The target is a bacterial YhcH/YjgK/YiaL family protein.

Target sequence: MIIDKLKNASFYYGISEKIATALKYLEKTDLSEFQNGKYEIEGDDIFVIVQDYHTKPVSEGKFEAHRKYIDIQYIIKGVEKMGYTYVHNLKPSTEYDEEKDIIFLEGDGDFVTVEKGFFTIFATEDAHMPGIESKTSEYVKKAVVKIKV

Starting nanobody, numbered sequentially along the chain: QVQLVESGGGLVQAGDSLRLACAASGITLNDYVTGWFRQAPGKEREYIARIRRKSDYAYYADSVKGRYTISRDNAKNTAYLQMNSLKPEDTANYYCAADDYGYYGGYEGFYKYWGQGTQVTVSS

The predicted pose of the binder on its target:
């Protein structure tokens, strides 16, 4: 699990060529005016989902994990808390959905505050609970770059 | 068993209005984010609008902002899409969708329940 400012993204280019491509896309693209939806960077290997919502109480949150894709989650506007733990510390609450590349899990984790201009990287063993309110429910605009493993 | 059933589609003239309905059974829509999507022939499905669970707050795609209004009637367990000032470009199959997680916004890939769609055709 990684969290940093986008201006420090070059520290992480060495992880993989696909991660470097994704971070460079975020650095050069003004996503603040993008409509919600899916945008391809390199076909299905690298794409971005632009979305918005209001943050919610932790009691309404769900831990999730992915098996086919790594997440880079970039906060365009607002602030949220994201839960994190090693996926095997949790008990699955659903079966893995092959089509949506998602499994939901129950248990405890640690929370970090992620604000405008910050990104997180969640690998396939990083269970995460995004969209959690920091103090009160707030509007968030986010980009999620999906990187095929 | 969860069902979402769209209705109210049809053939109309440019400039007309239509109201689509999405009647739900097997879930209480007020506990779900309800969204509308459309698919024109040969194109990918496009996000249009959604309404928050337990709230009247709504989100709209820029292509329909100011012309479309989403609403929910909890007594009838039904969501509506009011479409005004219709254009030929609005011709599409319109789908209702619902999701209880509410996190994923306008991204169709994570909506759990889908209707079968209702066709709207706008002639010039």
């Amino acid at each position: 699990m990684i969290i940093d400012k986008l201006k420090n993204a070059s520290f992480y280019y060495g992880i993989s060529e696909k991660i470097a491509t994704a971070l460079k896309y975020l650095e050069k693209t003004d996503l603040s005016e993008f409509q919600n939806g899916k945008y391809e960077i390199e076909g299905d290997d690298i794409f971005v989902i632009v979305q918005d919502y209001h943050t919610k109480p932790v009691s309404e949150g769900k831990f999730e994990a992915h098996r086919k894709y790594i997440d880079i989650q970039y906060i365009i506007k607002g602030v949220e808390k994201m839960g994190y733990t090693y996926v095997h510390n949790l008990k699955p609450s659903t079966e893995y959905d092959e089509e949506k590349d998602i499994i939901f899990l129950e248990g405890d984790g640690d929370f970090v505050t992620v604000e405008k201009g910050f990104f997180t990287i969640f690998a396939t063993e990083d269970a995460h609970m995004p969209g959690i309110e920091s103090k009160t429910s707030e509007y968030v605009k986010k980009a999620v770059v999906k990187i095929k493993v | 068993q969860v069902q979402l059933v769209e209705s109210g589609g049809g053939l109309v003239q440019a400039g007309d209005s239509l109201r689509l309905a999405c009647a739900a059974s097997g879930i209480t829509l007020n506990d779900y984010v309800t969204g509308w999507f459309r698919q024109a022939p040969g194109k990918e499905r496009e996000y249009i609008a959604r309404i928050r669970r337990k709230s009247d707050y709504a989100y709209y795609a820029d292509s329909v902002k100011g012309r479309y209004t989403i609403s929910r009637d909890n007594a009838k367990n039904t969501a509506y899409l009011q479409m005004n000032s219709l254009k030929p470009e609005d011709t599409a199959n319109y789908y209702c969708a619902a999701d209880d997680y509410g996190y994923y916004g306008g991204y169709e890939g994570f909506y759990k329940y889908w209707g079968q769609g209702t066709q709207v055709t706008v002639s010039s």

All structures and binding outcomes here come from computational prediction, not from measurement.

## Position 52

Q: What happens when R52E reverses a charge in the binder's CDR2?

A: The variant is a better predicted binder than the starting design. R52 only grazes target H54 and S137, whereas E52 forms a salt bridge with target K56. Replacing a positive side chain with a negative one near that lysine probably explains the gain. In CDR3, binder Y101 also picks up contact with target E64, and binder Y103 reaches target Q73 and K142. This variant becomes the template, the best design so far, against which the next is compared.

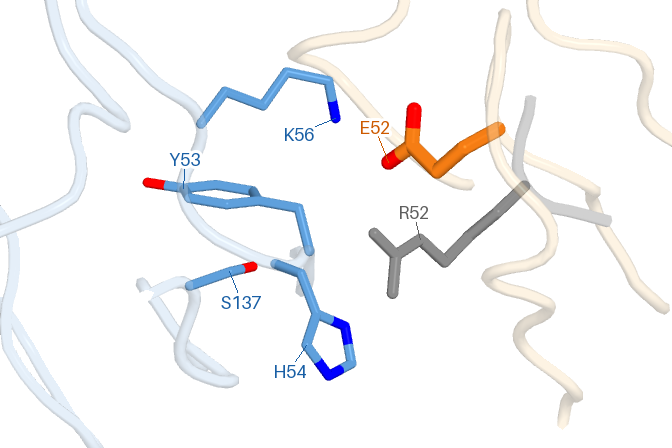
R52E is shown with the old side chain in gray, the new one in orange, and target Y53, H54, K56 and S137 in blue. In every panel, a dashed line is a polar contact in that particular model; the text goes by what most predictions agree on, which may be fewer bonds.

## Positions 106 and 107

Q: How does the template respond to G106A and Y107L in CDR3?

A: It ranks better with the pair. G106 hardly reaches target N36, but alanine's methyl group rests against it. Y107 lies against target K38 and I49, while the smaller leucine meets G37 and I49. Binder Y104 gains contact with target Q51, although binder Y47 loses N36 and trial contacts at E64 and Q73 drop away. Compact nonpolar side chains may fit this patch more closely, but neither change is tested alone. Both enter the template.

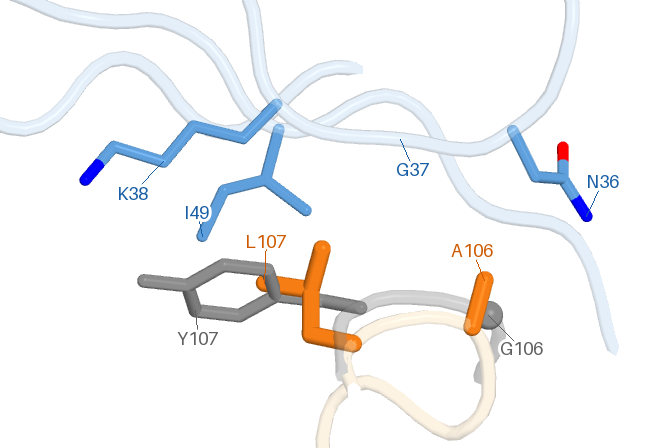
G106A and Y107L are shown with target N36, G37, K38 and I49.

## Position 57

Q: What does a larger ring do in the CDR2 change Y57W?

A: The ranking stays about the same. Tryptophan keeps the tyrosine's contact with target H54 and gives up its hydrogen bond to target S137. That bond seems to matter little, and the larger ring finds no new partner. The template keeps Y57.

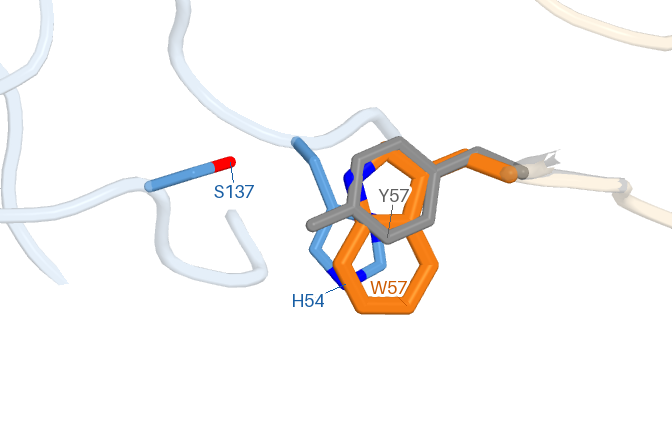
Y57W is shown with target H54 and S137.

## Positions 101 and 104

Q: How do Y101R and Y104F fare together in CDR3?

A: They make a much poorer predicted binder. Y101 lies against target K62 and F104. Arginine still touches F104 and adds I102, but leaves K62 and brings its positive charge close to target K100, which binder F110 stops contacting. At binder position 104, phenylalanine keeps the tyrosine's contacts with target I49, Q51 and V144. Charge repulsion is a plausible cause, though the missing hydroxyl at 104 could also contribute. Neither change is kept.

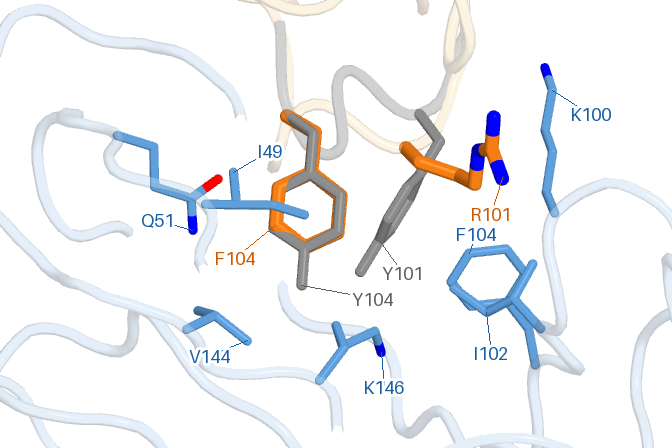
Y101R and Y104F are shown with target I49, Q51, K100, I102, F104 and V144.

## Positions 59 and 104

Q: What follows from Y59V in CDR2 combined with Y104M in CDR3?

A: The variant ranks far worse. In the template, binder Y59 sits against target D52 and Y53 and hydrogen-bonds to H54, including its backbone, while binder Y104 covers target I49, Q51 and V144. With both rings replaced, the prediction cannot place the binder reliably, so the new contacts are unknown. One or both tyrosines may help anchor the complex, and both stay.

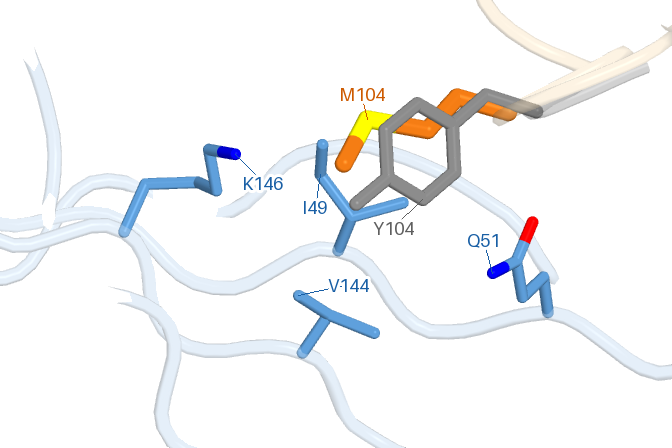
Y104M is shown with target I49, Q51, V144 and K146.

## Position 101

Q: What if Y101G removes this CDR3 side chain altogether?

A: Predicted binding is poorer. The tyrosine's contacts with target K62 and F104 disappear, and glycine makes no lasting contact of its own. Binder Y57 gains a contact with target S137, evidently too little to compensate. This single change suggests that the ring provides useful packing, though glycine may also loosen the loop. Y101 remains.

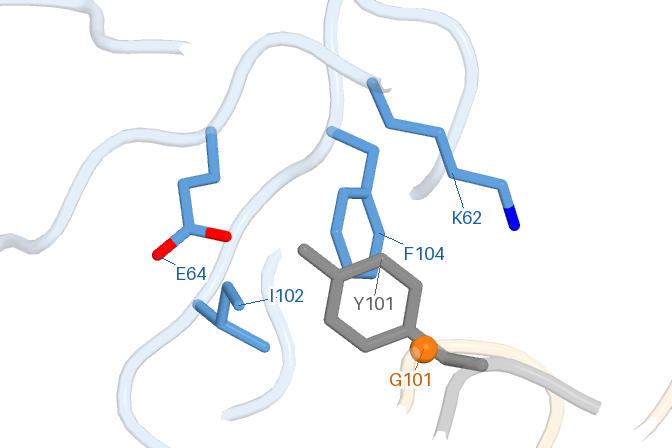
Y101G is shown with target K62, E64, I102 and F104.

## Positions 59 and 110

Q: Where does Y59W in CDR2, with F110L in CDR3, leave the design?

A: It ranks far worse than the template. Tryptophan touches target N36 in place of D52 and Y53, and the tyrosine's hydrogen bonds to H54 are gone. Leucine preserves F110's contact with target K100 and adds a backbone hydrogen bond. Binder E52 moves onto target Y53 and the H54 backbone, while binder Y104 loses target Q51. The disruption at 59 looks the likelier cause, but the pairing leaves that open. Both changes are dropped.

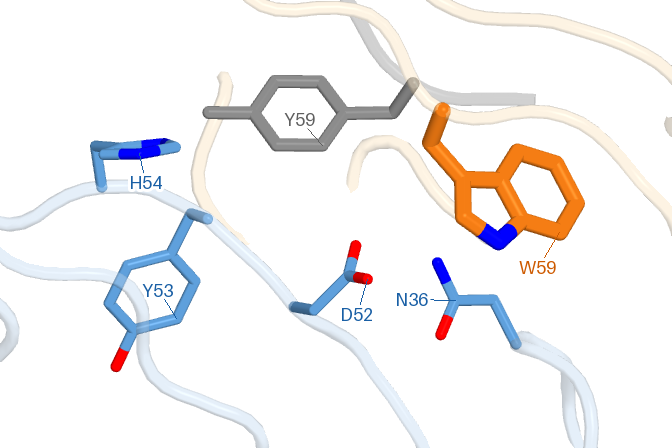
Y59W is shown with target N36, D52, Y53 and H54.

## Positions 59 and 101

Q: What is the effect of Y59F in CDR2 alongside Y101K in CDR3?

A: The result is a far poorer predicted binder. Phenylalanine lies against target D52, Y53, H54 and Y139, but has no hydroxyl and loses the hydrogen bonds to H54, which binder E52 now bonds instead. Lysine at 101 retains target F104 but not K62, and the salt bridge from binder D99 to target K100 breaks. Either the lost hydroxyl or a positive charge near target lysines could be responsible. The template is unchanged.

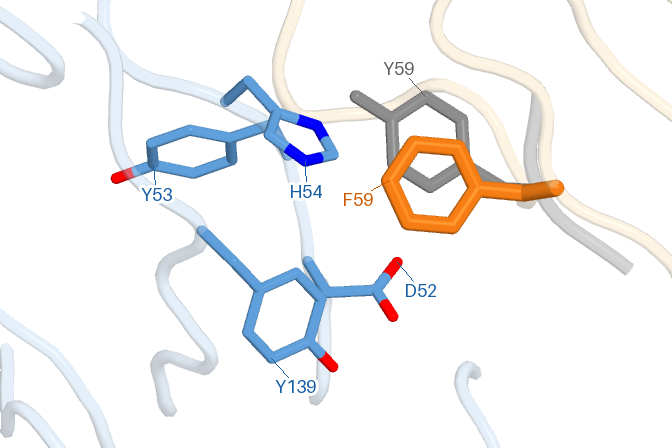
Y59F is shown with target D52, Y53, H54 and Y139.

## Positions 59 and 103

Q: How does Y59N in CDR2 perform with Y103F in CDR3?

A: This variant ranks about level with the template. Asparagine trades the tyrosine's contacts for hydrogen bonds to target N36 and D52. Binder Y103 touches target E64 and I102 and hydrogen-bonds to E64, whereas phenylalanine settles against target Y53 and P130. Binder E52 also bonds to the target H54 backbone, and binder R53 forms a salt bridge with target E60. A ring at 59 is therefore not indispensable in this combination, though a gain at one position could hide a loss at the other. Neither change is adopted.

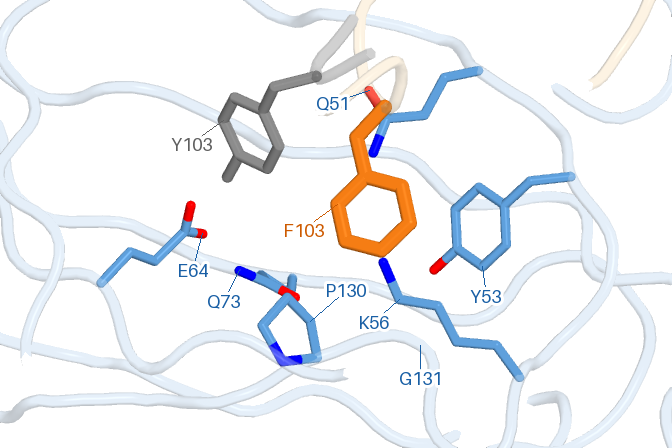
Y103F is shown with target Y53, E64 and P130 among the surrounding residues.

## Position 59

Q: What does Y59K do on its own in CDR2?

A: It ranks far worse. Lysine forms a salt bridge with target D52, but gives up the contact with Y53 and the hydrogen bonds to H54. New links from binder E52 to the target H54 backbone and from binder R53 to target E60 do not rescue it. Pairing with D52's charge appears to be a poor substitute for tyrosine's packing and neutral hydrogen bonding. Y59 stays.

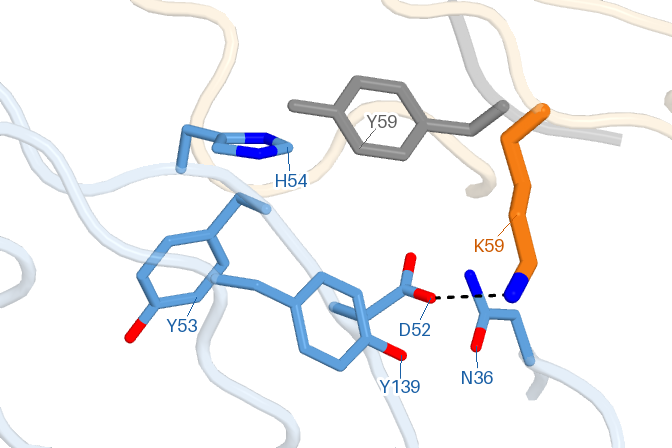
Y59K is shown with target N36, D52, Y53, H54 and Y139.

## Position 57

Q: What happens when Y57F removes a hydroxyl in CDR2?

A: Predicted binding is essentially unchanged. The ring still rests against target H54, and only the hydrogen bond to target S137 is lost. As with tryptophan, the ring contact seems sufficient. The template retains tyrosine.

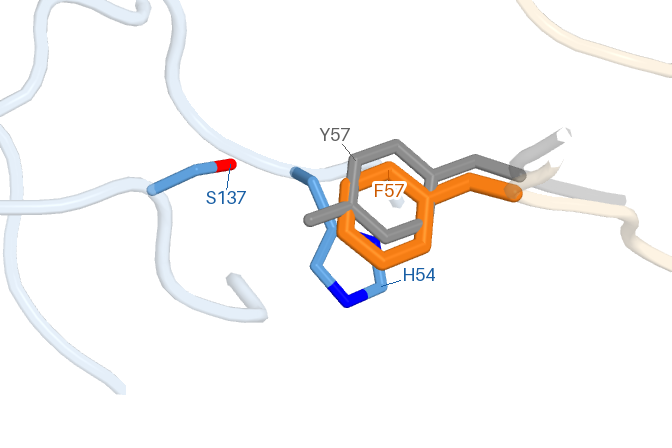
Y57F is shown with target H54 and S137.

## Positions 103 and 109

Q: How do the CDR3 changes Y103M and G109E compare with the template?

A: Together they give a better predicted binder. Methionine leaves the tyrosine's partners, target E64 and I102, for target Y53 and P130, whose rings suit a flexible nonpolar chain. G109 only brushes target K100, and glutamate likewise just brushes K38 and K100, though its charge may complement those lysines. Binder Y101 regains contact with target E64, and the salt bridge from binder E52 to target K56, which had lapsed, returns. The credit cannot be divided, and both changes join the template.

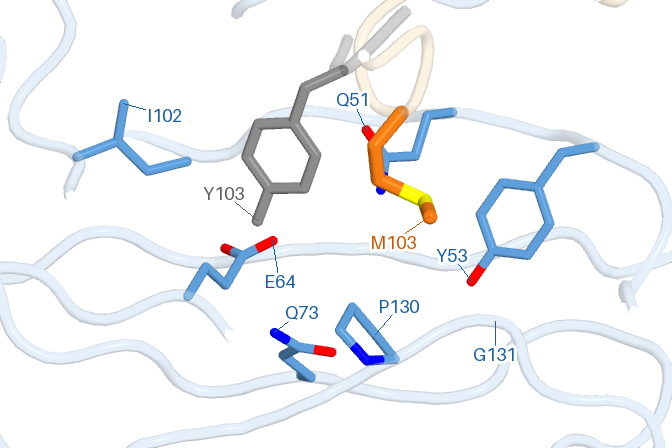
Y103M is shown with target Y53, E64, I102 and P130 among the surrounding residues.

## Positions 103 and 110

Q: What comes of M103W with F110D, both in CDR3?

A: The pair ranks worse. Tryptophan contacts target K56 and G131 instead of Y53 and P130. Aspartate, despite its opposite charge, scarcely reaches target K100, losing F110's packing and backbone hydrogen bond there. Binder Y101 also loses its packing against target E64, and binder Y104 leaves target I49. Excess bulk at 103, lost nonpolar surface at 110, or both may unsettle the loop. Neither is retained.

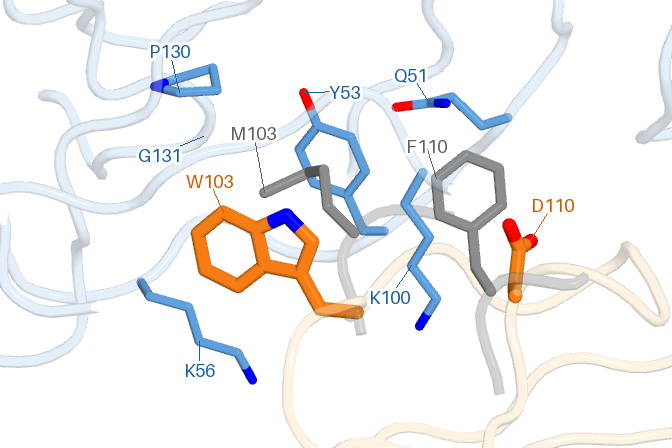
M103W and F110D are shown with target Y53, K56, K100, P130 and G131.

## Positions 58 and 103

Q: What if A58T in CDR2 accompanies M103Y in CDR3?

A: The variant is a poorer predicted binder. Neither alanine nor threonine at 58 holds a contact with the target. The restored tyrosine only skims target Q51, K56 and E64, abandoning methionine's place against Y53 and P130. Binder E52 loses its salt bridge to target K56, and binder R53 and Y101 lose hydrogen bonds to target E60 and E64, respectively. This fits a preference for methionine, although an indirect effect of threonine is possible. A58 and M103 stay.

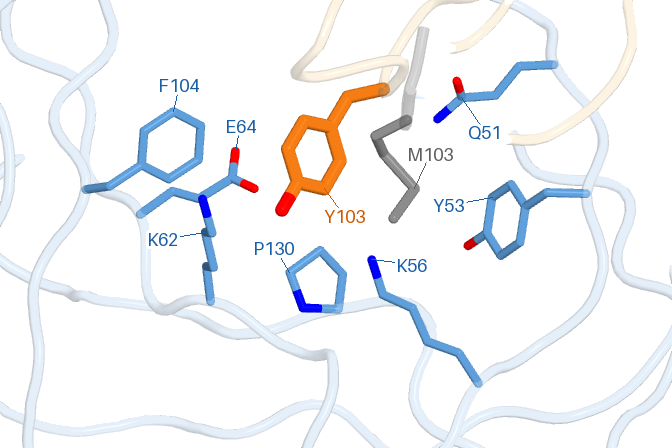
M103Y is shown with target Q51, Y53, K56, E64 and P130.

## Positions 57 and 101

Q: How does the design fare with Y57Q in CDR2 and Y101W in CDR3?

A: It ranks worse. Glutamine still touches target H54. Tryptophan keeps target K62 and F104, but loses the tyrosine's contact and hydrogen bond with E64. Binder R53 also ends up near target K56, where like charges may repel. The lost bond, the missing ring at 57 and this repulsion are all possible causes. Both tyrosines remain.

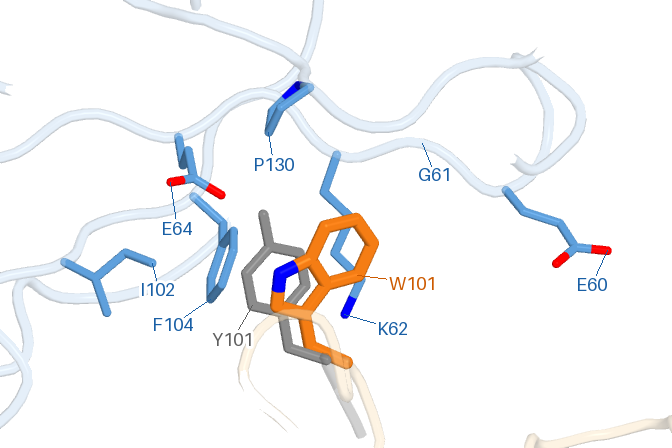
Y101W is shown with target K62, E64 and F104 among the surrounding residues.

## Position 57

Q: What does Y57P do in CDR2?

A: Proline makes a poorer predicted binder. It touches target H54 as tyrosine does, so the direct contacts do not explain the drop. Binder R53 again approaches the like-charged target K56. Proline may reshape the loop or offer H54 less surface than an aromatic ring does. The change is not kept.

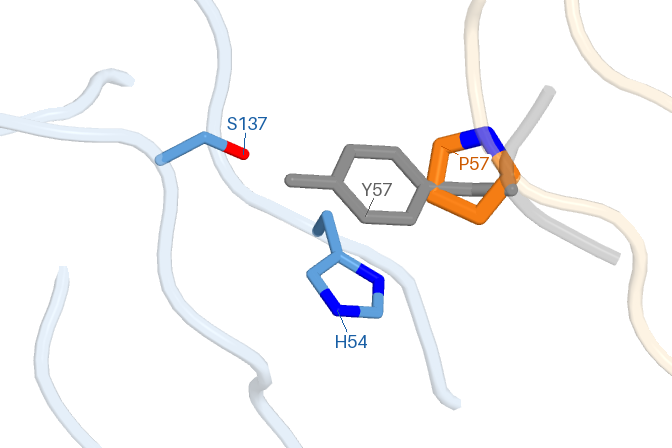
Y57P is shown with target H54 and S137.

## The resulting design

The best design overall carries R52E, Y103M, G106A, Y107L and G109E. It ranks far better than the starting nanobody, and its interface is predicted with confidence.

Final sequence: QVQLVESGGGLVQAGDSLRLACAASGITLNDYVTGWFRQAPGKEREYIARIERKSDYAYYADSVKGRYTISRDNAKNTAYLQMNSLKPEDTANYYCAADDYGMYGALEEFYKYWGQGTQVTVSS

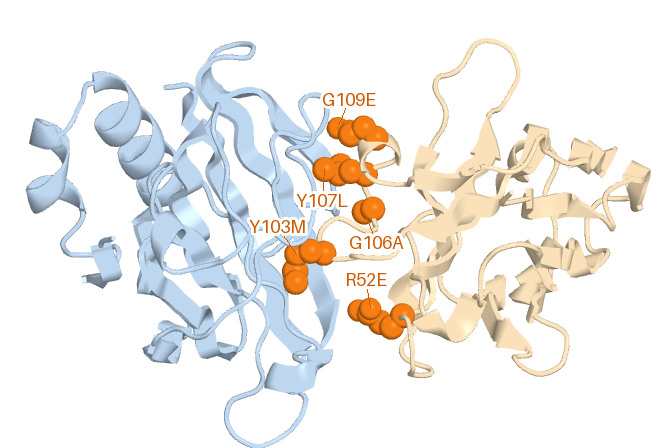
The final complex is shown with the target in pale blue, the binder in pale orange, and side chains that differ from the start as orange spheres.

## What the target wants from a binder

In CDR2, the predictions favor glutamate at 52 facing target K56, with binder R50 retaining its salt bridge to target D52. They favor tyrosine at 59 against target D52, Y53 and H54, and only asparagine, paired with Y103F, matches it. Position 57 accepts tyrosine, phenylalanine or tryptophan beside target H54.

In CDR3, they favor tyrosine at 101 against target K62, E64 and F104, and methionine at 103 against target Y53 and P130. The best design also keeps tyrosine at 104 over target I49 and Q51, and places compact nonpolar residues at 106 and 107 along target N36, G37, K38 and I49. Binder D99 and F110 hold target K100, with E109 nearby. Several of these preferences rest on paired changes and are less certain individually.

The predictions argue against lysine at 59, glycine at 101 and proline at 57, each tested alone. Paired changes also caution against positive charge at 101, tryptophan at 59 or 103, and aspartate at 110. A new salt bridge does not appear to be worth the loss of a well-seated ring and its hydrogen bonds.